The starting design is a nanobody that sits against the helices and an adjoining loop of an Hha/YmoA family nucleoid-associated regulatory protein from the Klebsiella/Raoultella group. Everything said here about structure and binding comes from computation, not measurement.

Target: MREKAELPGRMELVRKLRRIHSKETLELVVAHMEEKLPSGQREVLRSAADHRRAELVTGQFFDRVPSYVWRYVR

Starting nanobody: QVQLQESGGGLVQPGGSLRLSCAASGSTIKNPFLGWYRQAPGKQREPVAISLDIGDTVYAEPVKGRFTISRDNAQNKVYLQMNSLKPEDTAVYYCWLDLDDGLGDSWGQGTQVTVSS

Structure prediction before any mutation:
Amino acid sequence: MREKAELPGRMELVRKLRRIHSKETLELVVAHMEEKLPSGQREVLRSAADHRRAELVTGQFFDRVPSYVWRYVR
Amino acid sequence: QVQLQESGGGLVQPGGSLRLSCAASGSTIKNPFLGWYRQAPGKQREPVAISLDIGDTVYAEPVKGRFTISRDNAQNKVYLQMNSLKPEDTAVYYCWLDLDDGLGDSWGQGTQVTVSS
Repeated sequence: MREKAELPGRMELVRKLRRIHSKETLELVVAHMEEKLPSGQREVLRSAADHRRAELVTGQFFDRVPSYVWRYVR
Repeated sequence: QVQLQESGGGLVQPGGSLRLSCAASGSTIKNPFLGWYRQAPGKQREPVAISLDIGDTVYAEPVKGRFTISRDNAQNKVYLQMNSLKPEDTAVYYCWLDLDDGLGDSWGQGTQVTVSS
């Protein structure tokens, strides 16, 4: 009856964050999710957020962010 | 293609309340990312309230505790209840919707909210 929370994978989080199309909104949402998710999920969320930041700055979706892109995400 | 139409804006005194409505046509709201943005004169448009999933919302810090987003999925509407309004809340308020189709987001045309004595 009660649904048990399952830990989402990194790409599942990326797909959720793909619904957000501006950096300002992305950062607001990511900060909110960091406060609500279990502490064991924070690093996975941070990785997914970085992936999504890379997609926004380049205007492309990636399955795996190319190494050269990371210099633009900071 | 979804179209969004805002209503409920107007002139109100400080401390007053307004309820904004946004009607979505052309689709059923089943993708829960939707919300409200605002743009004050001379500033960039900013998020105000975002509904992430059923029962999960995030608010920009200046409006926490004063604004409440809600939705009526049966009528494809979303609302913003604005209480304790301040002059700094003066802006054009835009409804926003993500259709979960990867093609970008949808915006309404905006409704003016003016908080002034």

Residues are numbered sequentially along each chain, not by an antibody scheme. The binder's framework and CDR2 cover a helical face: Y37, P47, I50, L52 and V58 meet the target's stretch from E24 to H32, while the binder's D56 hydrogen-bonds to H32 and forms a salt bridge with K36. F33 in CDR1 packs against the target's K16, R19 and I20. In CDR3, D98 and D100 pair with the target's R19, and D98 and D105 touch its H21. Each step makes substitutions in the incumbent, the best binder so far, and is judged against it.

Step 1, P32Q in CDR1, is predicted to weaken binding. Both residues only graze the target's R19, although the binder's N31 gains a backbone hydrogen bond to it. Proline may help by holding the loop's shape.

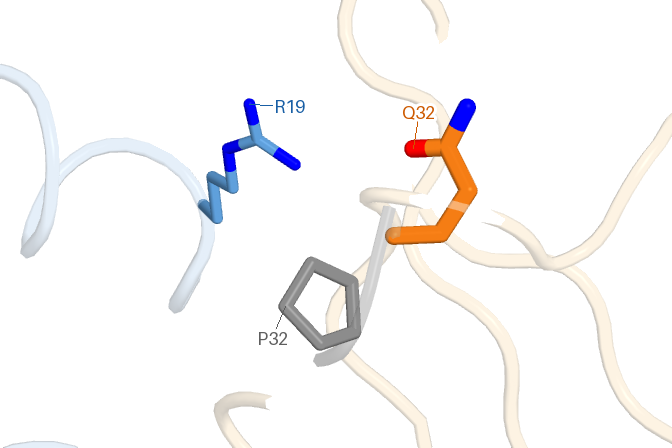
P32Q beside the target's R19, with the old side chain gray, the new one orange and target residues blue. Here and below, any dashes link polar atoms that lie close in one sampled model; the text follows the consensus of the predictions, so the two can differ.

With N31W in step 2, the modelled interface deteriorates. Asparagine brushes the target's R19, whereas tryptophan finds no lasting partner, so its bulk adds no packing. The binder's D56 gains contact with the target's K36, without making up the difference.

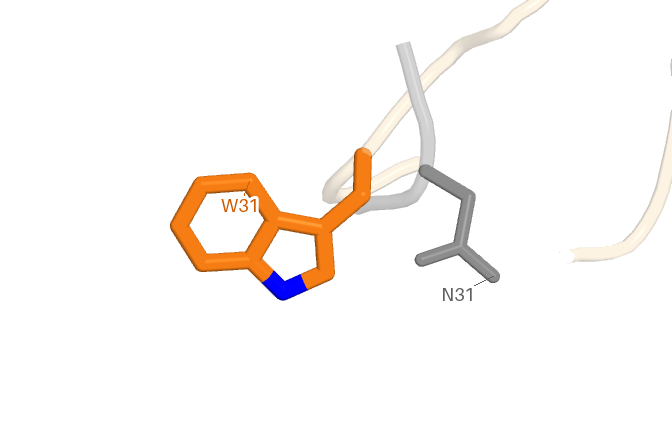
N31W, with the old binder laid onto the new pose and no target residue near enough to draw.

Step 3, V58I/D98Q, is predicted to weaken binding. Isoleucine adds the target's V29 to valine's contacts with L28 and H32. Glutamine keeps the hydrogen bond to the target's H21 but, being neutral, gives up the R19 salt bridge, and the binder's D105 leaves H21. The effects of the two substitutions cannot be separated.

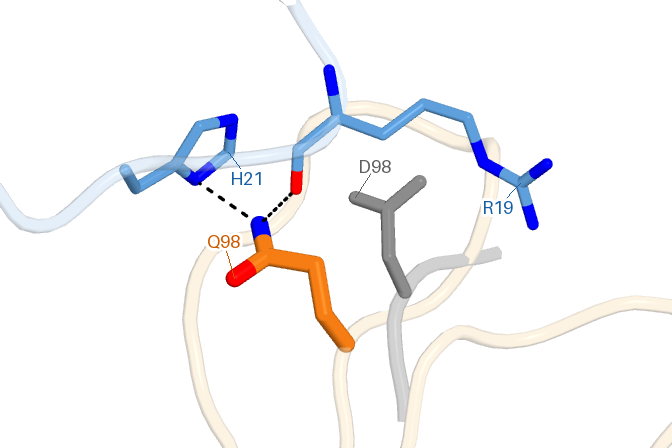
D98Q with the target's R19 and H21.

Step 4 makes W96G in CDR3, and the modelled interface deteriorates sharply. The variant cannot be placed reliably on the target. Since tryptophan scarcely touches the target's R19, its value may lie in supporting the binder's own structure.

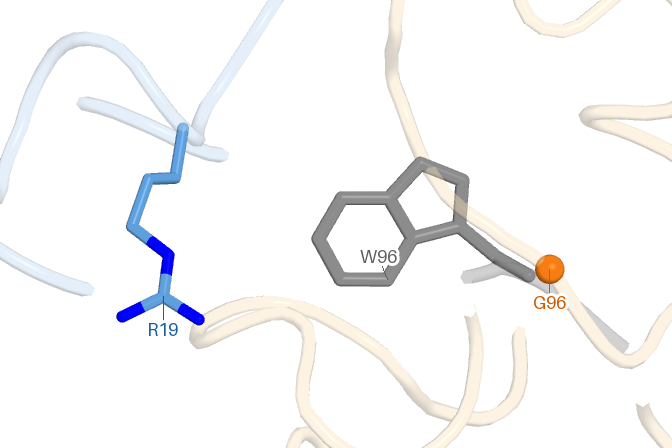
W96G near the target's R19, with the variant laid onto the earlier design's pose.

F33I/L52F, in step 5, is predicted to weaken binding greatly, leaving no trustworthy pose. It removes the ring lying against the target's K16, R19 and I20 and enlarges the leucine on its V29. Either change could spoil the fit.

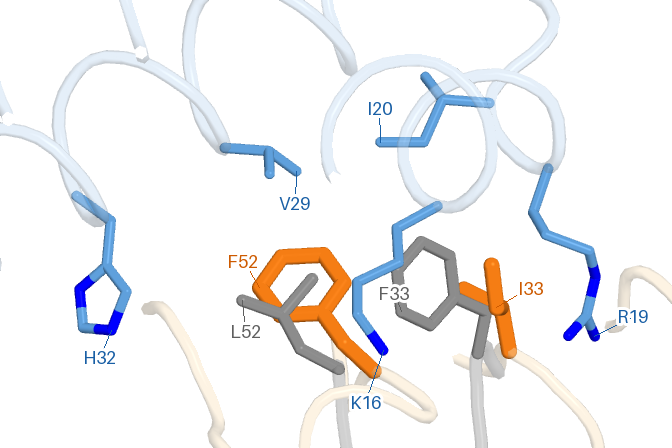
F33I/L52F among the target's K16, R19, I20, V29 and H32.

In step 6, L52Y/D98R, the modelled interface deteriorates severely, and no convincing arrangement emerges. Tyrosine may crowd the target's V29, while arginine puts a positive charge where aspartate paired with the target's positive R19.

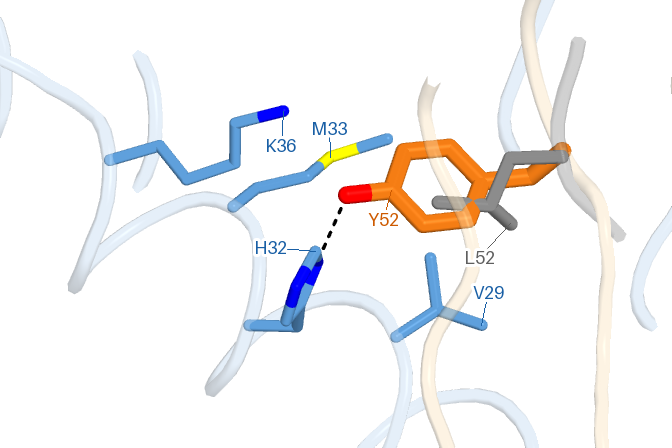
L52Y with the target's V29, H32, M33 and K36.

Step 7, N31V/D98E, is predicted to weaken binding substantially. Valine replaces a marginal contact with the target's R19, and glutamate retains the charge that paired with it, yet the pose becomes uncertain. Conserving that charge is not enough in this combination.

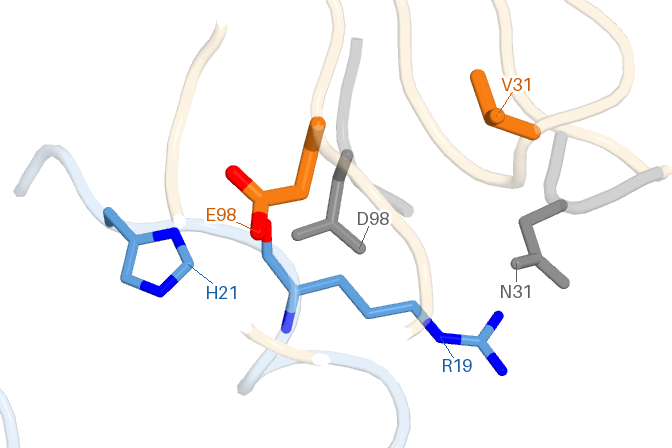
N31V/D98E near the target's R19 and H21.

Under F33P/D56E in step 8, the modelled interface deteriorates badly, with no dependable placement. Proline removes the ring at the target's K16, R19 and I20 and constrains the backbone. Glutamate lengthens the side chain that reached its H32 and K36, possibly upsetting that geometry.

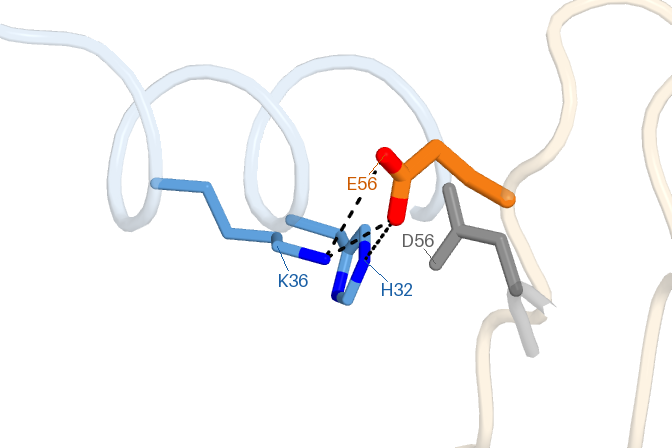
D56E with the target's H32 and K36.

Step 9, I50P/L52Y, is predicted to weaken binding markedly, and the pose is again unresolved. The original residues rest on the target's T25 and V29. Proline may distort the binder's strand, and tyrosine may be too large beside the helix.

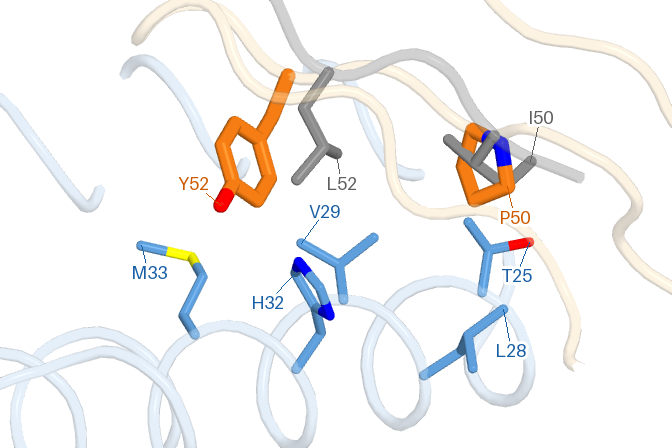
I50P/L52Y facing the target's T25, L28, V29, H32 and M33.

With D98G in step 10, the modelled interface improves greatly. Glycine surrenders the salt bridge to the target's R19 and the hydrogen bond to H21, and hardly touches R19, while the binder's D100 gains packing on the target's R18. Extra room or backbone freedom may let CDR3 settle better, outweighing the lost bonds. D98G enters the incumbent.

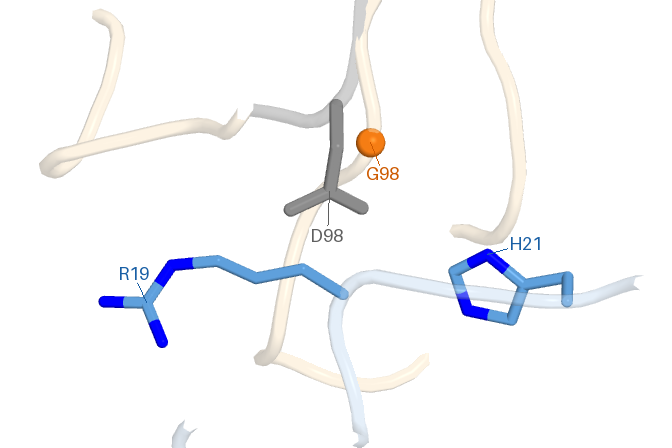
D98G with the target's R19 and H21.

Step 11, Y59R/G98Y, is predicted to weaken binding. The binder's position 59 only skims the target's L28 with either residue. The new tyrosine packs against the target's R19 and H21, but the binder's D100 loses its packing on R18 and R19, and D105 loses H21. Bulk at 98 plausibly displaces its neighbours.

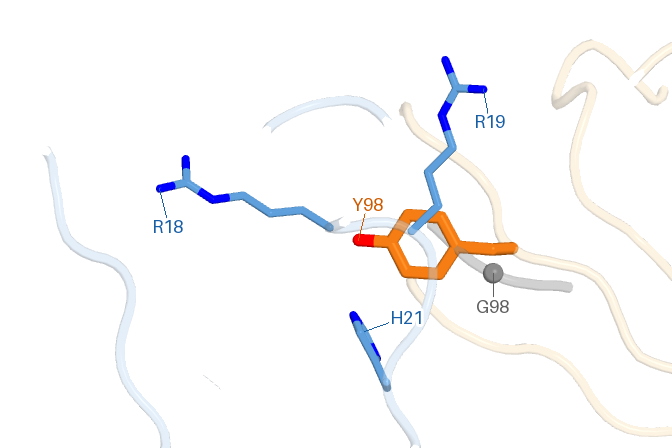
G98Y with the target's R18, R19 and H21.

F33S/L99V comes in step 12, and the modelled interface deteriorates steeply, yielding no credible pose. Serine cannot reproduce phenylalanine's broad contact with the target's K16, R19 and I20. Valine may also disturb the backbone hydrogen bond from position 99 to the target's H21.

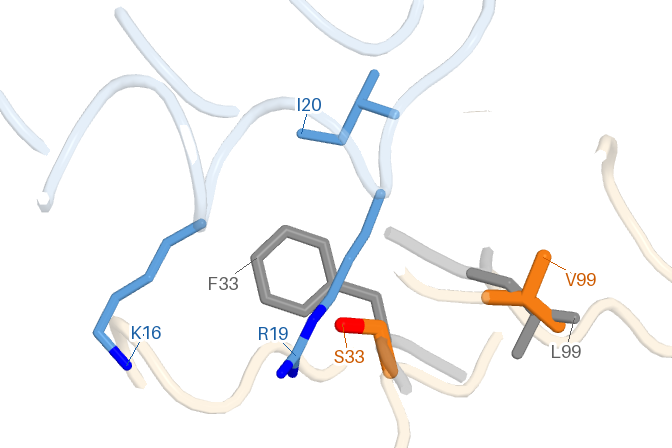
F33S/L99V near the target's K16, R19 and I20.

Step 13, L99I/G102L, is predicted to strengthen binding. Isoleucine preserves the backbone bond to the target's H21. Where glycine just brushed the target's F61, leucine packs against both Q60 and F61, while the binder's D100 loses its packing and salt bridge with R19. The new hydrophobic contact is a plausible source of the gain, though neither substitution is tested alone. Both are carried forward.

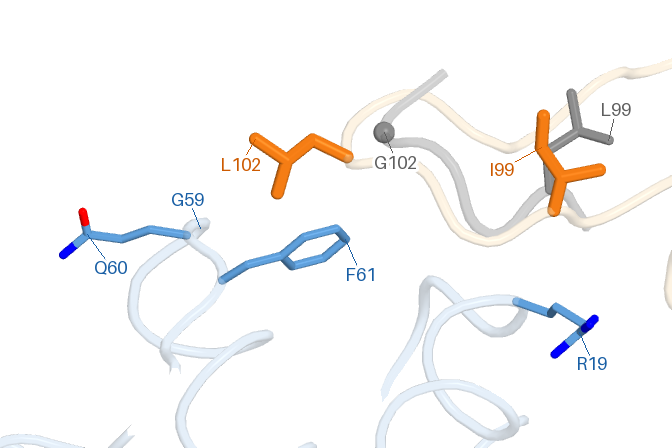
L99I/G102L with the target's R19, G59, Q60 and F61.

In step 14, L102D/D105N, the modelled interface deteriorates. Asparagine still lies against the target's H21, but aspartate at 102 loses Q60 and F61. A short, charged side chain seems poorly suited to that aromatic patch.

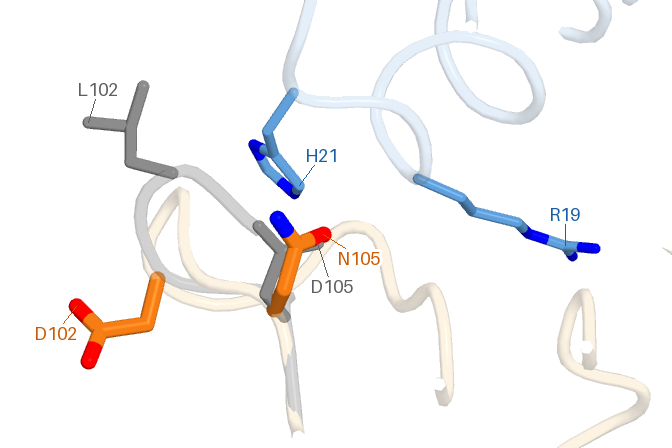
L102D/D105N with the target's R19 and H21, the old binder laid onto the new pose.

Step 15, V58S/L102V, is predicted to weaken binding considerably. Serine still meets the target's L28 and H32, with less nonpolar surface, and valine appears too short to hold Q60 and F61. The binder's I99 loses its bond to H21, and D100 leaves R18. New contacts, from the binder's I50 to V29 and a salt bridge from its D101 to R18, do not compensate.

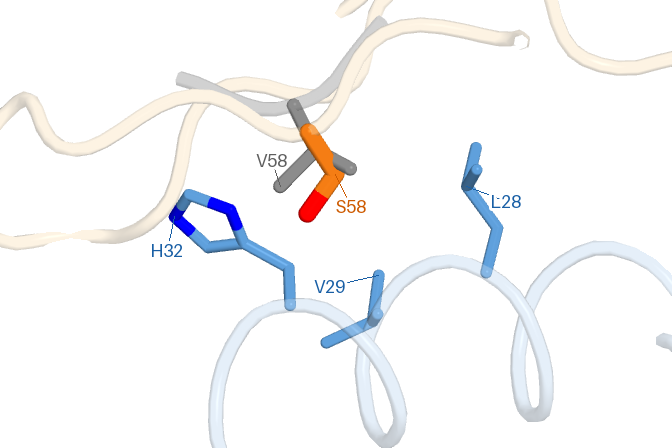
V58S with the target's L28, V29 and H32.

With Y59G/D105Q in step 16, the modelled interface improves. Position 59 stays at the fringe of the target's L28, and glutamine rests on H21 as aspartate did. The gains appear elsewhere: the binder's I50 reaches the target's V29, and L52 adds H32 and M33. CDR2 may be seating more closely, but neither substitution can be credited alone. Both join the incumbent.

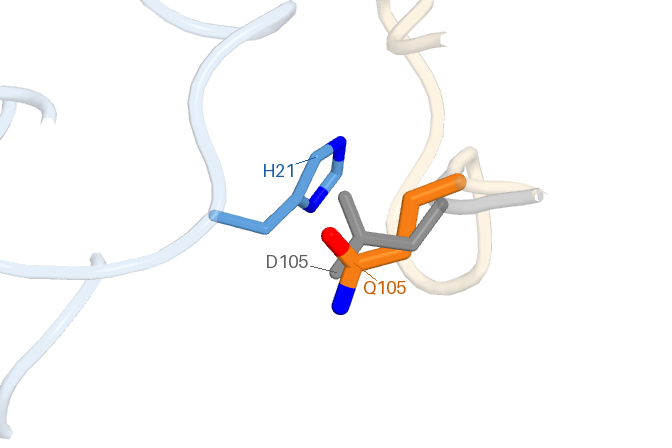
D105Q with the target's H21.

Step 17, F33T/D56T, is predicted to weaken binding sharply. T33 packs against and hydrogen-bonds to the target's R19 but gives up K16 and I20. T56 loses the K36 salt bridge and the H32 hydrogen bond. The binder's L52 gains a backbone bond to R19 and D53 a salt bridge with K16, yet the packing gained in step 16 disappears, suggesting that CDR2 shifts along the target.

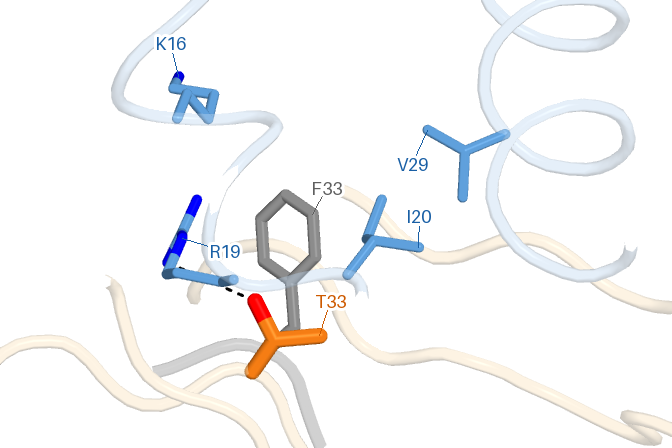
F33T with the target's K16, R19, I20 and V29.

The best design overall comes from step 16 and carries Y59G/D98G/L99I/G102L/D105Q. Its interface is modelled with confidence, and it is predicted to bind far more strongly than the starting nanobody.

Final nanobody: QVQLQESGGGLVQPGGSLRLSCAASGSTIKNPFLGWYRQAPGKQREPVAISLDIGDTVGAEPVKGRFTISRDNAQNKVYLQMNSLKPEDTAVYYCWLGIDDLLGQSWGQGTQVTVSS

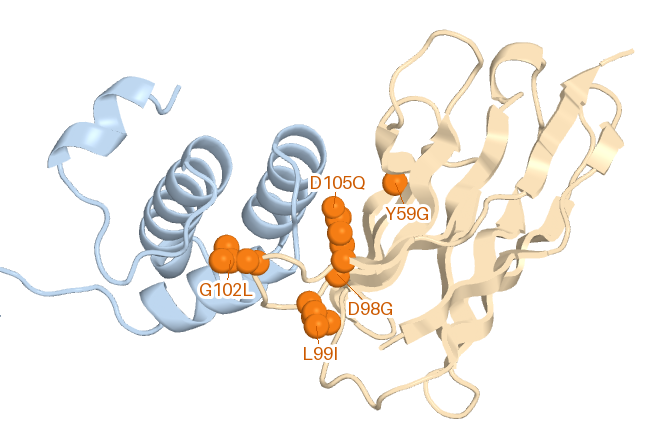
The whole final complex, with the target pale blue, the binder pale orange and side chains that differ from the start as orange spheres.

Against this target, the predictions favor aliphatic side chains at binder positions 50, 52 and 58, covering the helical face from T25 to M33, with the binder's Y37 and P47 alongside. They favor retaining F33 against the target's K16, R19 and I20, and D56 beside its H32 and K36, although these preferences come from paired substitutions. In CDR3 they favor W96 against R19, glycine at 98, and leucine at 102 to reach Q60 and F61. The binder's D100 rests on R15 and R18, while Q105 and the backbones of I99 and G104 hold H21.

The models argue against aromatic rings at 52, tryptophan at 31, bulk at 98, short or charged residues at 102, and replacing P32 with glutamine or W96 with glycine. Although the target is rich in positive charge here, the predictions favor close packing and a well-seated CDR3 over keeping every salt bridge.